Nanobody variants against a Variovorax response regulator

Target, a Variovorax response regulator (possibly one domain of it): DAVPPEPPQFAPAPLAGLRCLVVDDDPAILEGTRTLLAQWGCQVDCVTTGAEAIARLGGGGVRYDAVLCDLQLAGDDDGVNVLDAAKRLQPDALAVLVSGATGPDVLQRLRQGGVMLLTKPVAPAKLRALLTTRRQVAAS

Starting nanobody, numbered sequentially rather than by an antibody scheme: QVQLQESGGGLVQPGGSLRLSCAASGTPFSSLTMGWYRQAPGKERELVASINLLLKTKYAESVEGRFTISRDNVKNTLYLQMNSLKPEDTAMYYCRDVWGNSWGQGTQVTVSS

Co-folded model of the target and the binder:
């Protein structure tokens, strides 16, 4: 006897139309994150440096609904610089810092700065919940 | 907006040192990305150094290795230690919230021959 398939928990493209900027210097992480977000219907821009992320935030062409940025980036701008730019240049965007293992001093400074943090590996359900909540708040 | 007051400039010989200070009041200083800028006569203002809330620093190529930016979040004060000063460092120096909209009076640094 075949067990009937359960209906999908979420319909395809449940976050259709959300614009996301994903910032990570690891191309494999960028591709994985892009694929996941695209499966949910998001429009995704991926960049590998903080400088390019900041340029896109300030360039005037694209308003993002969310910015997902790795804490550690090569070059002069870390993920905190990117999130600071996002808060100032596009204050309506959900700005999230993504981090691997992080010491308590860094965590304390991030909490004092009011930074939203997700730890690696990022659970898809947590990311989906954040974006879904952002969409619901923006729609009200 | 944070209110900022620069000090510590002066006249110094080439090779000398100065320490600039920037006292902050108003909004929470500790969460801001702060910077030092300078403007030489006839030139545009340029970013010299910045420091974010996690103390990550950036420097203009012309000052890297000679200048050190730092902050004291208890005293709400931003610093610029300037060593090995050169005549081309002569400028009015300003501290600023990097994303802020206003400039203070600045503090003059003059490196004389």
């Amino acid at each position: 006897d075949a067990v009937p398939p359960e209906p999908p928990q979420f319909a395809p493209a449940p976050l259709a139309g959300l614009r996301c900027l994903v910032v990570d210097d690891d191309p494999a992480i960028l591709e994985g994150t892009r694929t996941l977000l695209a499966q949910w219907g998001c429009q995704v821009d991926c960049v590998t440096t903080g400088a390019e992320a900041i340029a896109r935030l300030g360039g005037g062409g694209v308003r993002y609904d969310a910015v997902l940025c790795d804490l550690q980036l090569a070059g002069d701008d870390d993920g905190v610089n990117v999130l600071d730019a996002a808060k100032r240049l596009q204050p309506d965007a959900l700005a999230v810092l993504v981090s691997g293992a992080t010491g308590p001093d860094v965590l304390q400074r991030l909490r004092q700065g009011g930074v939203m943090l997700l730890t690696k590996p990022v659970a898809p359900a947590k990311l989906r919940a954040l974006l879904t909540t952002r969409r619901q708040v923006a729609a009200s | 907006q944070v209110q900022l007051q620069e000090s510590g400039g002066g006249l110094v010989q080439p090779g000398g040192s100065l320490r600039l200070s920037c006292a902050a009041s108003g909004t929470p200083f500790s969460s801001l990305t702060m910077g030092w800028y300078r403007q030489a006569p006839g030139k545009e203002r340029e970013l010299v150094a910045s420091i974010n809330l996690l103390l990550k620093t950036k420097y203009a190529e012309s000052v890297e290795g000679r200048f050190t930016i730092s902050r004291d979040n208890v005293k709400n004060t931003l610093y610029l230690q300037m060593n090995s000063l050169k005549p081309e460092d002569t400028a009015m120096y300003y501290c600023r919230d990097v994303w802020g909209n206003s400039w203070g009076q600045g503090t003059q640094v003059t490196v004389s021959s």

All structures and binding effects described here are inferred by computation, and none has been measured.

1. With the starting nanobody as the reference, what follows from changing leucine 53 to isoleucine? This CDR2 residue rests against target Val80 and Arg109. Result: The mutation is predicted to be neutral and is not kept. Ile53 retains only Val80, and binder Lys58 and Trp99 each lose a contact, apparently at little cost.

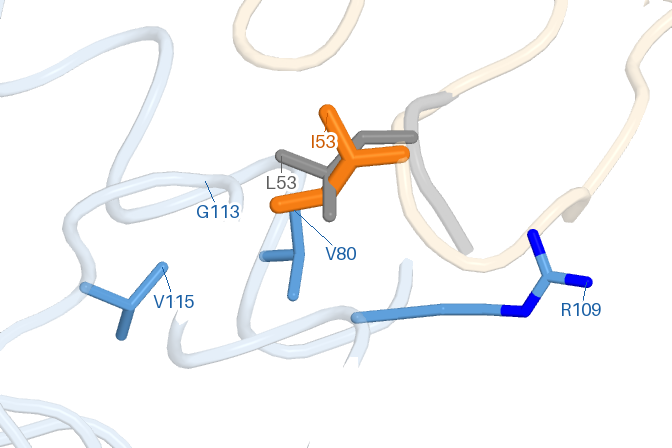
Leucine 53 to isoleucine near target Val80 and Arg109, with the old side chain gray, the new one orange and target residues blue. Here and below, any dashes link polar atoms that lie close in one sampled model; the text counts only contacts that most of the models share.

2. What about serine 31 to asparagine, in CDR1? The serine only grazes target Gly113. Result: Affinity is expected to fall sharply, and the reference stays. No reliable binding pose emerges, which so slight an original contact does not explain.

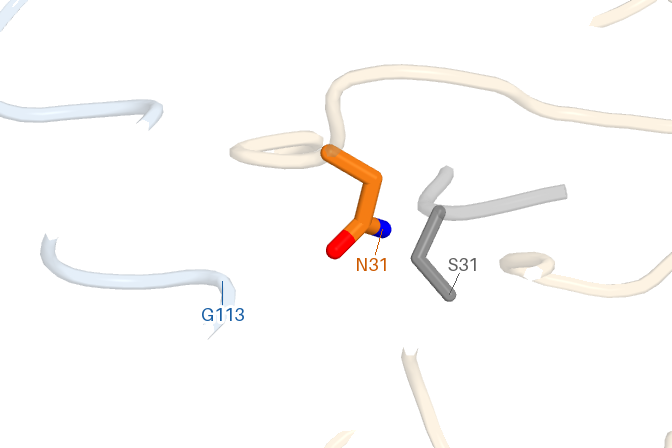
Serine 31 to asparagine beside target Gly113.

3. How do serine 31 to isoleucine, lysine 58 to valine and glycine 100 to glutamine fare together? Lys58, in CDR2, lies against target Asp76 and forms a salt bridge with Asp77. Ser31 brushes target Gly113, and Gly100, in CDR3, brushes target Arg88. Result: The set is predicted to be strongly deleterious and is dropped. The complex cannot be modelled confidently. Losing a positive charge beside two aspartates may contribute, but no mutation is isolated.

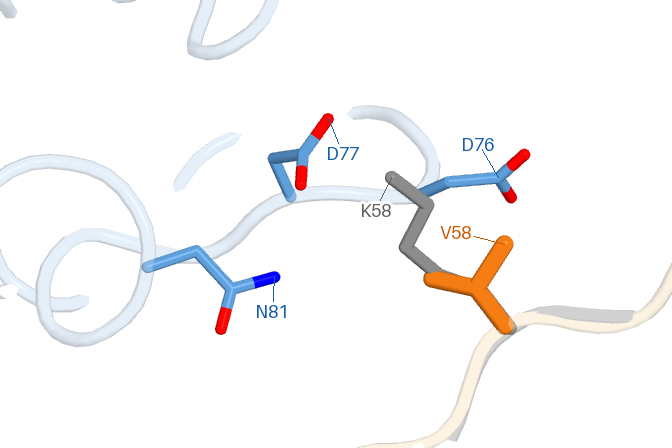
Lysine 58 to valine, overlaid on the reference pose near target Asp76 and Asp77.

4. What happens with leucine 54 to asparagine, aspartate 97 to glutamate and glycine 100 to arginine? Leu54, in CDR2, nestles among target Val80, Val106, Arg109 and Leu110. In CDR3, Asp97 forms a salt bridge with target Arg88, which Gly100 skims. Result: This variant is expected to reduce affinity greatly and is discarded. Its placement is uncertain. A polar amide in a largely hydrophobic patch, or a new positive charge near Arg88, could be responsible.

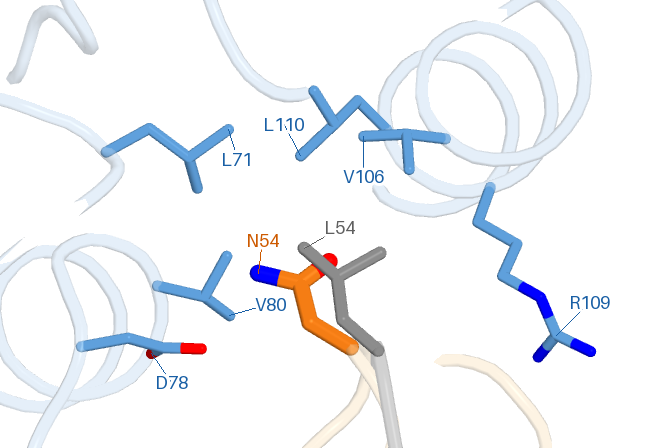
Leucine 54 to asparagine, overlaid on the reference pose near target Val80, Val106 and Leu110.

5. What is the effect of serine 30 to asparagine, threonine 33 to valine and lysine 56 to asparagine? In CDR1, Ser30 has no consistent partner and Thr33 hydrogen-bonds to target Asp84. Lys56, in CDR2, lies along target Asp76 and Asp78. Result: The combination is predicted to be beneficial and becomes the reference. The pose shifts: Asn30 meets target Gly113, Val33 sits against Asp84, and Asn56 hydrogen-bonds to the Asp76 backbone. Binder Leu32 reaches target Leu110, framework Asn73 gains a backbone hydrogen bond with target Arg109, and Leu54 trades Arg109 and Leu110 for Asp78. The new seating may explain the gain, which cannot be assigned to one mutation.

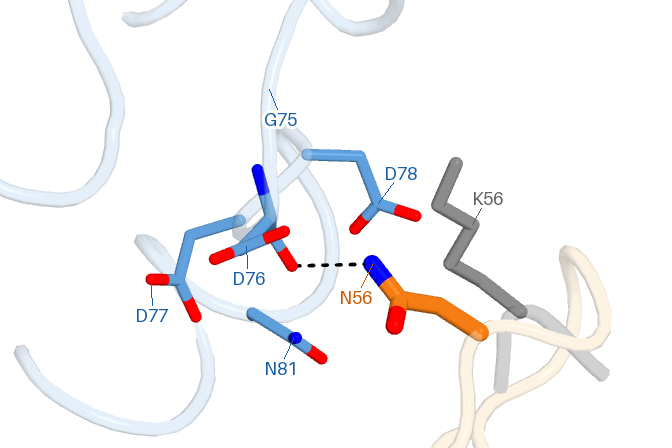
Lysine 56 to asparagine beside target Asp76, Asp77 and Asp78.

6. What does valine 33 to arginine do? The valine sits against target Asp84. Result: A large reduction in affinity is expected, so valine stays. No convincing pose is found. Although arginine could pair with aspartate, it is probably too long for a site that has accommodated threonine and valine.

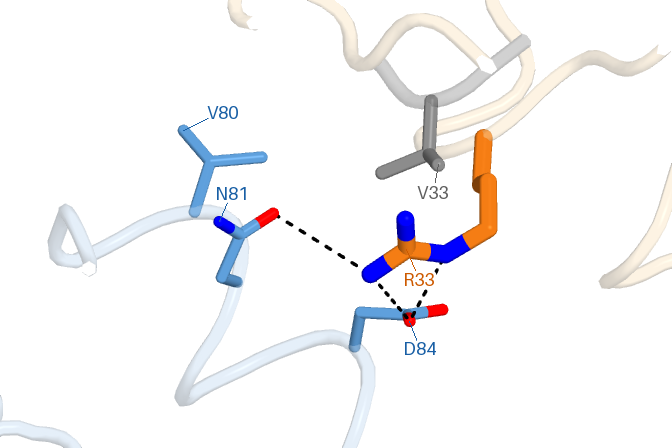
Valine 33 to arginine near target Val80, Asn81 and Asp84.

7. How does asparagine 30 to tyrosine compare? The asparagine touches target Gly113. Result: The prediction is neutral, leaving the reference unchanged. Tyr30 leans on target Gln112 instead, suggesting room to exchange one surface contact for another.

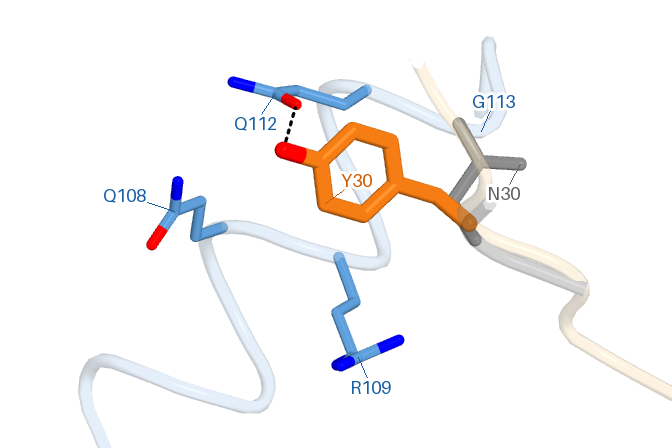
Asparagine 30 to tyrosine near target Gln112 and Gly113.

8. What comes of asparagine 52 to leucine? This CDR2 residue hydrogen-bonds to target Asp78 and Asn81 and touches Val80. Result: The mutation is predicted to be highly deleterious and is rejected. The binder has no dependable pose. Leucine is similar in size but has no polar side-chain atoms, so the amide's hydrogen bonds probably help anchor the loop.

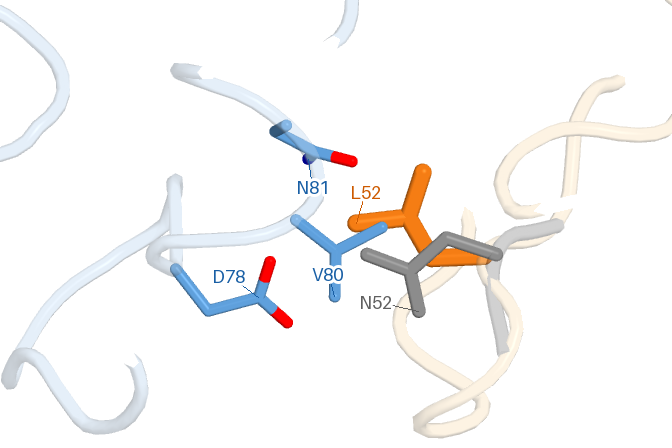
Asparagine 52 to leucine, overlaid on the reference pose near target Asp78, Val80 and Asn81.

9. How does leucine 53 to isoleucine behave in the present reference? Leu53 now contacts target Val106, Arg109 and Leu110. Result: Here it is expected to reduce affinity, and leucine stays. Ile53 keeps only Arg109, and the pose moves, rearranging contacts in CDR1 and CDR2. Isoleucine branches closer to the backbone, which may matter more now that this position engages Val106 and Leu110.

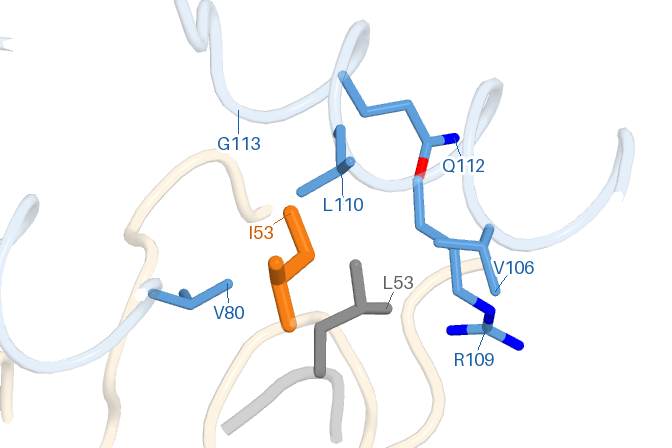
Leucine 53 to isoleucine near target Val106, Arg109 and Leu110.

10. What about asparagine 30 to glutamine, asparagine 52 to tryptophan and leucine 54 to alanine? Asn30 touches target Gly113, Asn52 bonds to target Asp78 and Asn81, and Leu54 fits against target Leu71, Asp78 and Val80. Result: Together they are predicted to be severely deleterious and are not retained. No pose is well supported. Tryptophan may crowd the polar site while alanine leaves a gap, though their effects cannot be separated.

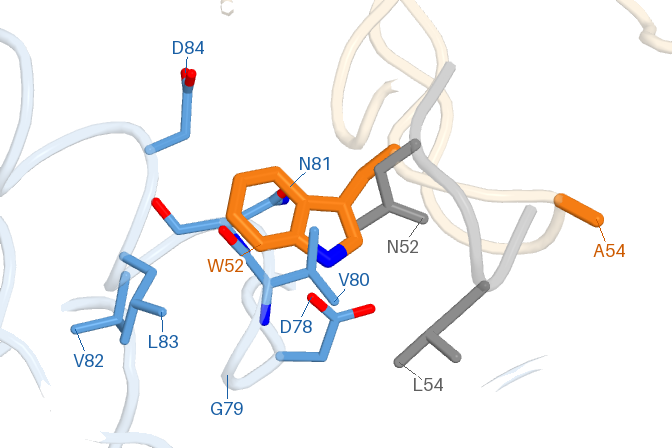
Asparagine 52 to tryptophan and leucine 54 to alanine, overlaid on the reference pose near target Asp78, Val80 and Asn81.

11. What follows from asparagine 30 to serine, valine 33 to tyrosine and leucine 53 to tyrosine? The original residues contact, respectively, target Gly113, target Asp84, and the target patch of Val106, Arg109 and Leu110. Result: Affinity is expected to drop steeply, and the reference holds. The binder cannot be placed reliably, perhaps because the aromatic rings overfill spaces suited to smaller side chains.

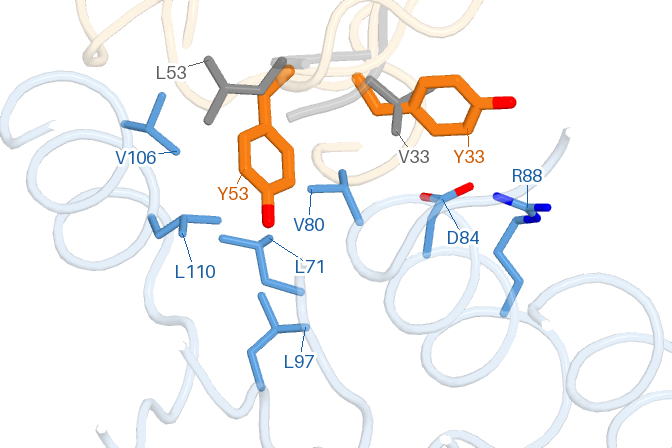
Leucine 53 to tyrosine and valine 33 to tyrosine, overlaid on the reference pose near target Val80, Asp84 and Leu110.

12. How do asparagine 30 to isoleucine, valine 33 to threonine and asparagine 56 to lysine perform? Asn30 meets target Gly113, Val33 meets target Asp84, and Asn56 bonds to the backbone of target Asp76. Result: The variant is predicted to be strongly deleterious and is set aside. It yields no trustworthy pose. Restoring the starting residues at 33 and 56 may undo the shifted fit, but Ile30 could also be at fault.

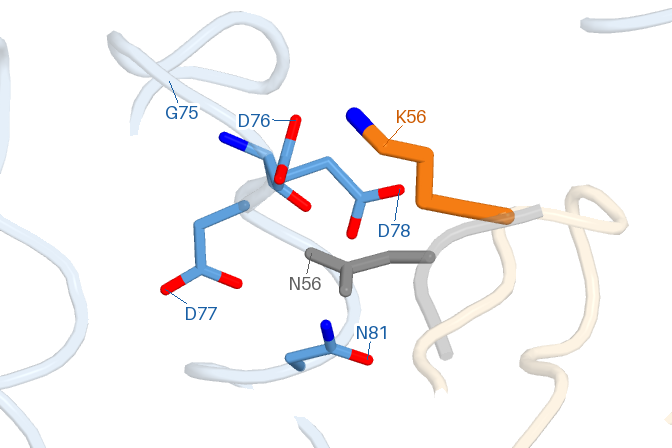
Asparagine 56 to lysine beside target Asp76, Asp77 and Asp78.

13. What does valine 98 to glutamate do? This CDR3 residue makes only glancing contact with target Asp84. Result: The mutation is expected to enhance affinity and joins the reference. Glu98 likewise just grazes Asp84, so direct contacts do not account for the gain.

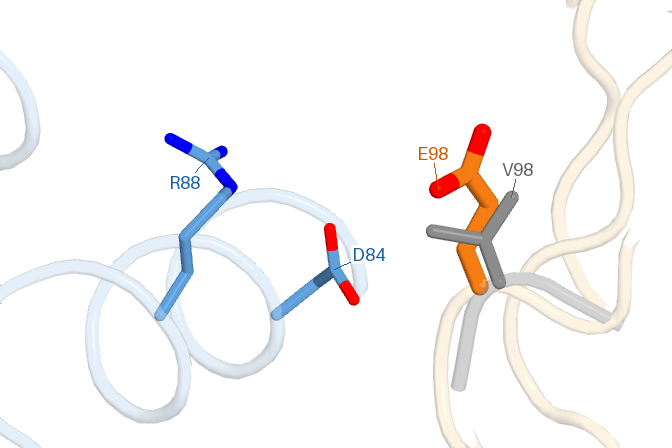
Valine 98 to glutamate near target Asp84 and Arg88.

14. What happens with phenylalanine 29 to leucine, valine 33 to threonine and asparagine 52 to aspartate? Phe29, in CDR1, makes a backbone hydrogen bond with target Arg109. Val33 contacts target Asp84, and Asn52 bonds to target Asp78 and Asn81. Result: The predicted effect is highly deleterious, and none is kept. The pose is unresolved. Asp52 would put a negative charge beside Asp78, one plausible cause among the three mutations.

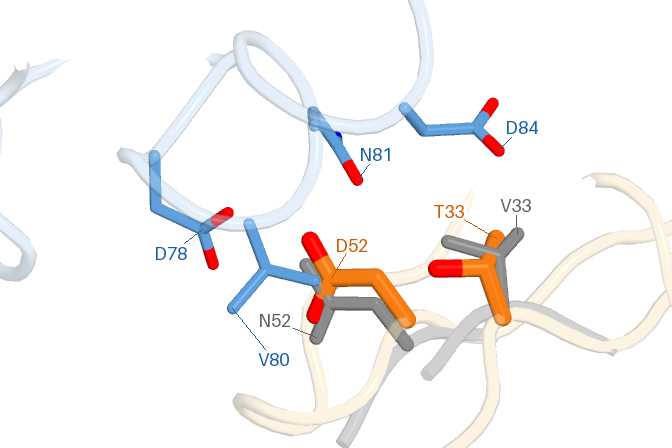
Asparagine 52 to aspartate and valine 33 to threonine, overlaid on the reference pose near target Asp78, Asn81 and Asp84.

15. What does phenylalanine 29 to leucine do alone? The phenylalanine's link to target Arg109 is a backbone hydrogen bond. Result: It is expected to reduce affinity, though less than the preceding trio, and Phe29 stays. Leu29 has no lasting contact. Binder Leu32, Val33 and Asn73 lose interactions while Leu53 gains some, and binder Arg96 approaches the like-charged target Arg88. The ring may help hold CDR1 in shape.

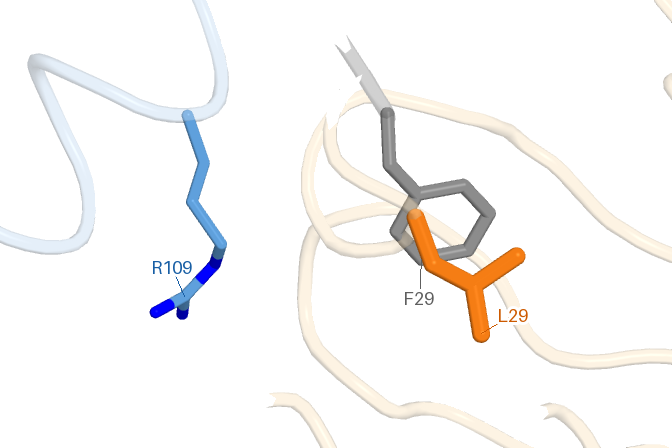
Phenylalanine 29 to leucine near target Arg109.

16. What is the effect of leucine 32 to proline, in CDR1? The leucine lies against target Leu110 and Val115. Result: Proline is predicted to be beneficial and enters the reference. It contacts target Gly113 and Val115, and binder Asn30 gains hydrogen bonds to target Arg109 and Gln112, although Trp99 loses one to the Gly113 backbone. Proline's restricted backbone may steady the loop in a shape that presents Asn30 well.

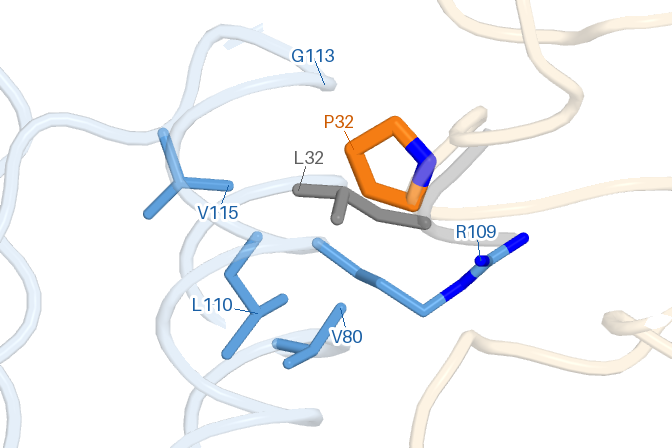
Leucine 32 to proline near target Leu110, Gly113 and Val115.

17. What about proline 28 to threonine? This CDR1 residue has no persistent target contact. Result: Expected affinity is essentially unchanged, and the neutral mutation is not adopted. Thr28 also stays clear of the target, which probably explains the tolerance.

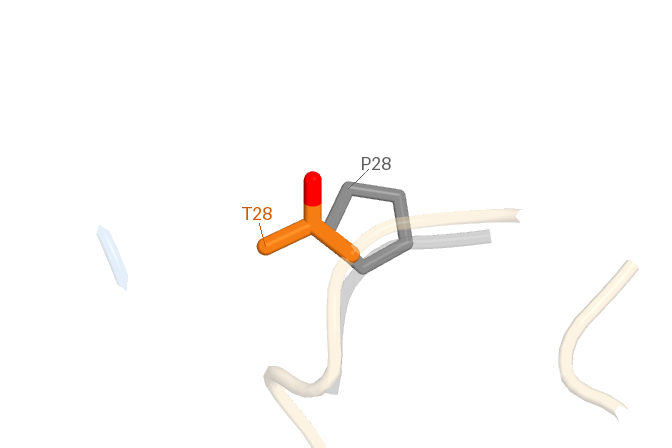
Proline 28 to threonine, with no target residue near enough to draw.

18. How do asparagine 30 to leucine, asparagine 52 to aspartate and tryptophan 99 to tyrosine fare? Asn30 bonds to target Arg109 and Gln112, and Asn52 to target Asp78 and Asn81. Trp99, in CDR3, covers target Leu83, Asp84, Lys87 and Val115 and hydrogen-bonds to Asp84. Result: A large loss of affinity is expected, and the reference stands. No credible pose remains. Both amides go and the aromatic surface shrinks, and any of these changes could contribute.

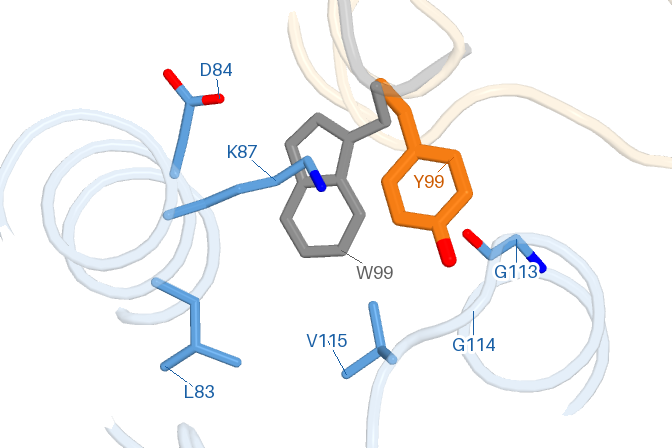
Tryptophan 99 to tyrosine, overlaid on the reference pose near target Leu83, Asp84, Lys87 and Val115.

The best design is the variant from paragraph 16, carrying Asn30, Pro32, Val33, Asn56 and Glu98. It is predicted to bind far better than the starting nanobody, with moderate confidence in the modelled interface.

Final sequence: QVQLQESGGGLVQPGGSLRLSCAASGTPFNSPVMGWYRQAPGKERELVASINLLLNTKYAESVEGRFTISRDNVKNTLYLQMNSLKPEDTAMYYCRDEWGNSWGQGTQVTVSS

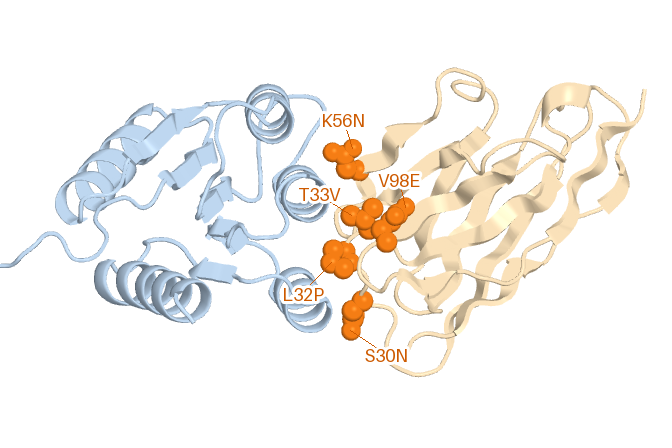
The final complex, with the target pale blue, the binder pale orange and side chains that differ from the start as orange spheres.

For this target, the predictions favor neutral amides at binder positions 52 and 56 and lysine at 58, facing the target's acidic Asp76–Asp78 loop and Asn81. Beside them, they favor leucines at 53 and 54 against target Leu71, Val80, Arg109 and Leu110. In CDR1, they favor Phe29, Asn30 and Pro32 along target Arg109 to Val115, supported by framework Asn73, and a compact valine at 33 against target Asp84. In CDR3, Trp99 supplies broad aromatic contact, and glutamate is preferred at 98 for unclear reasons.

Single mutations argue against asparagine at 31, arginine at 33, leucine at 29 or 52, and isoleucine at 53 in the shifted pose. Replacing Leu54, Lys58 or Trp99 also looks risky, but these were changed only alongside other residues.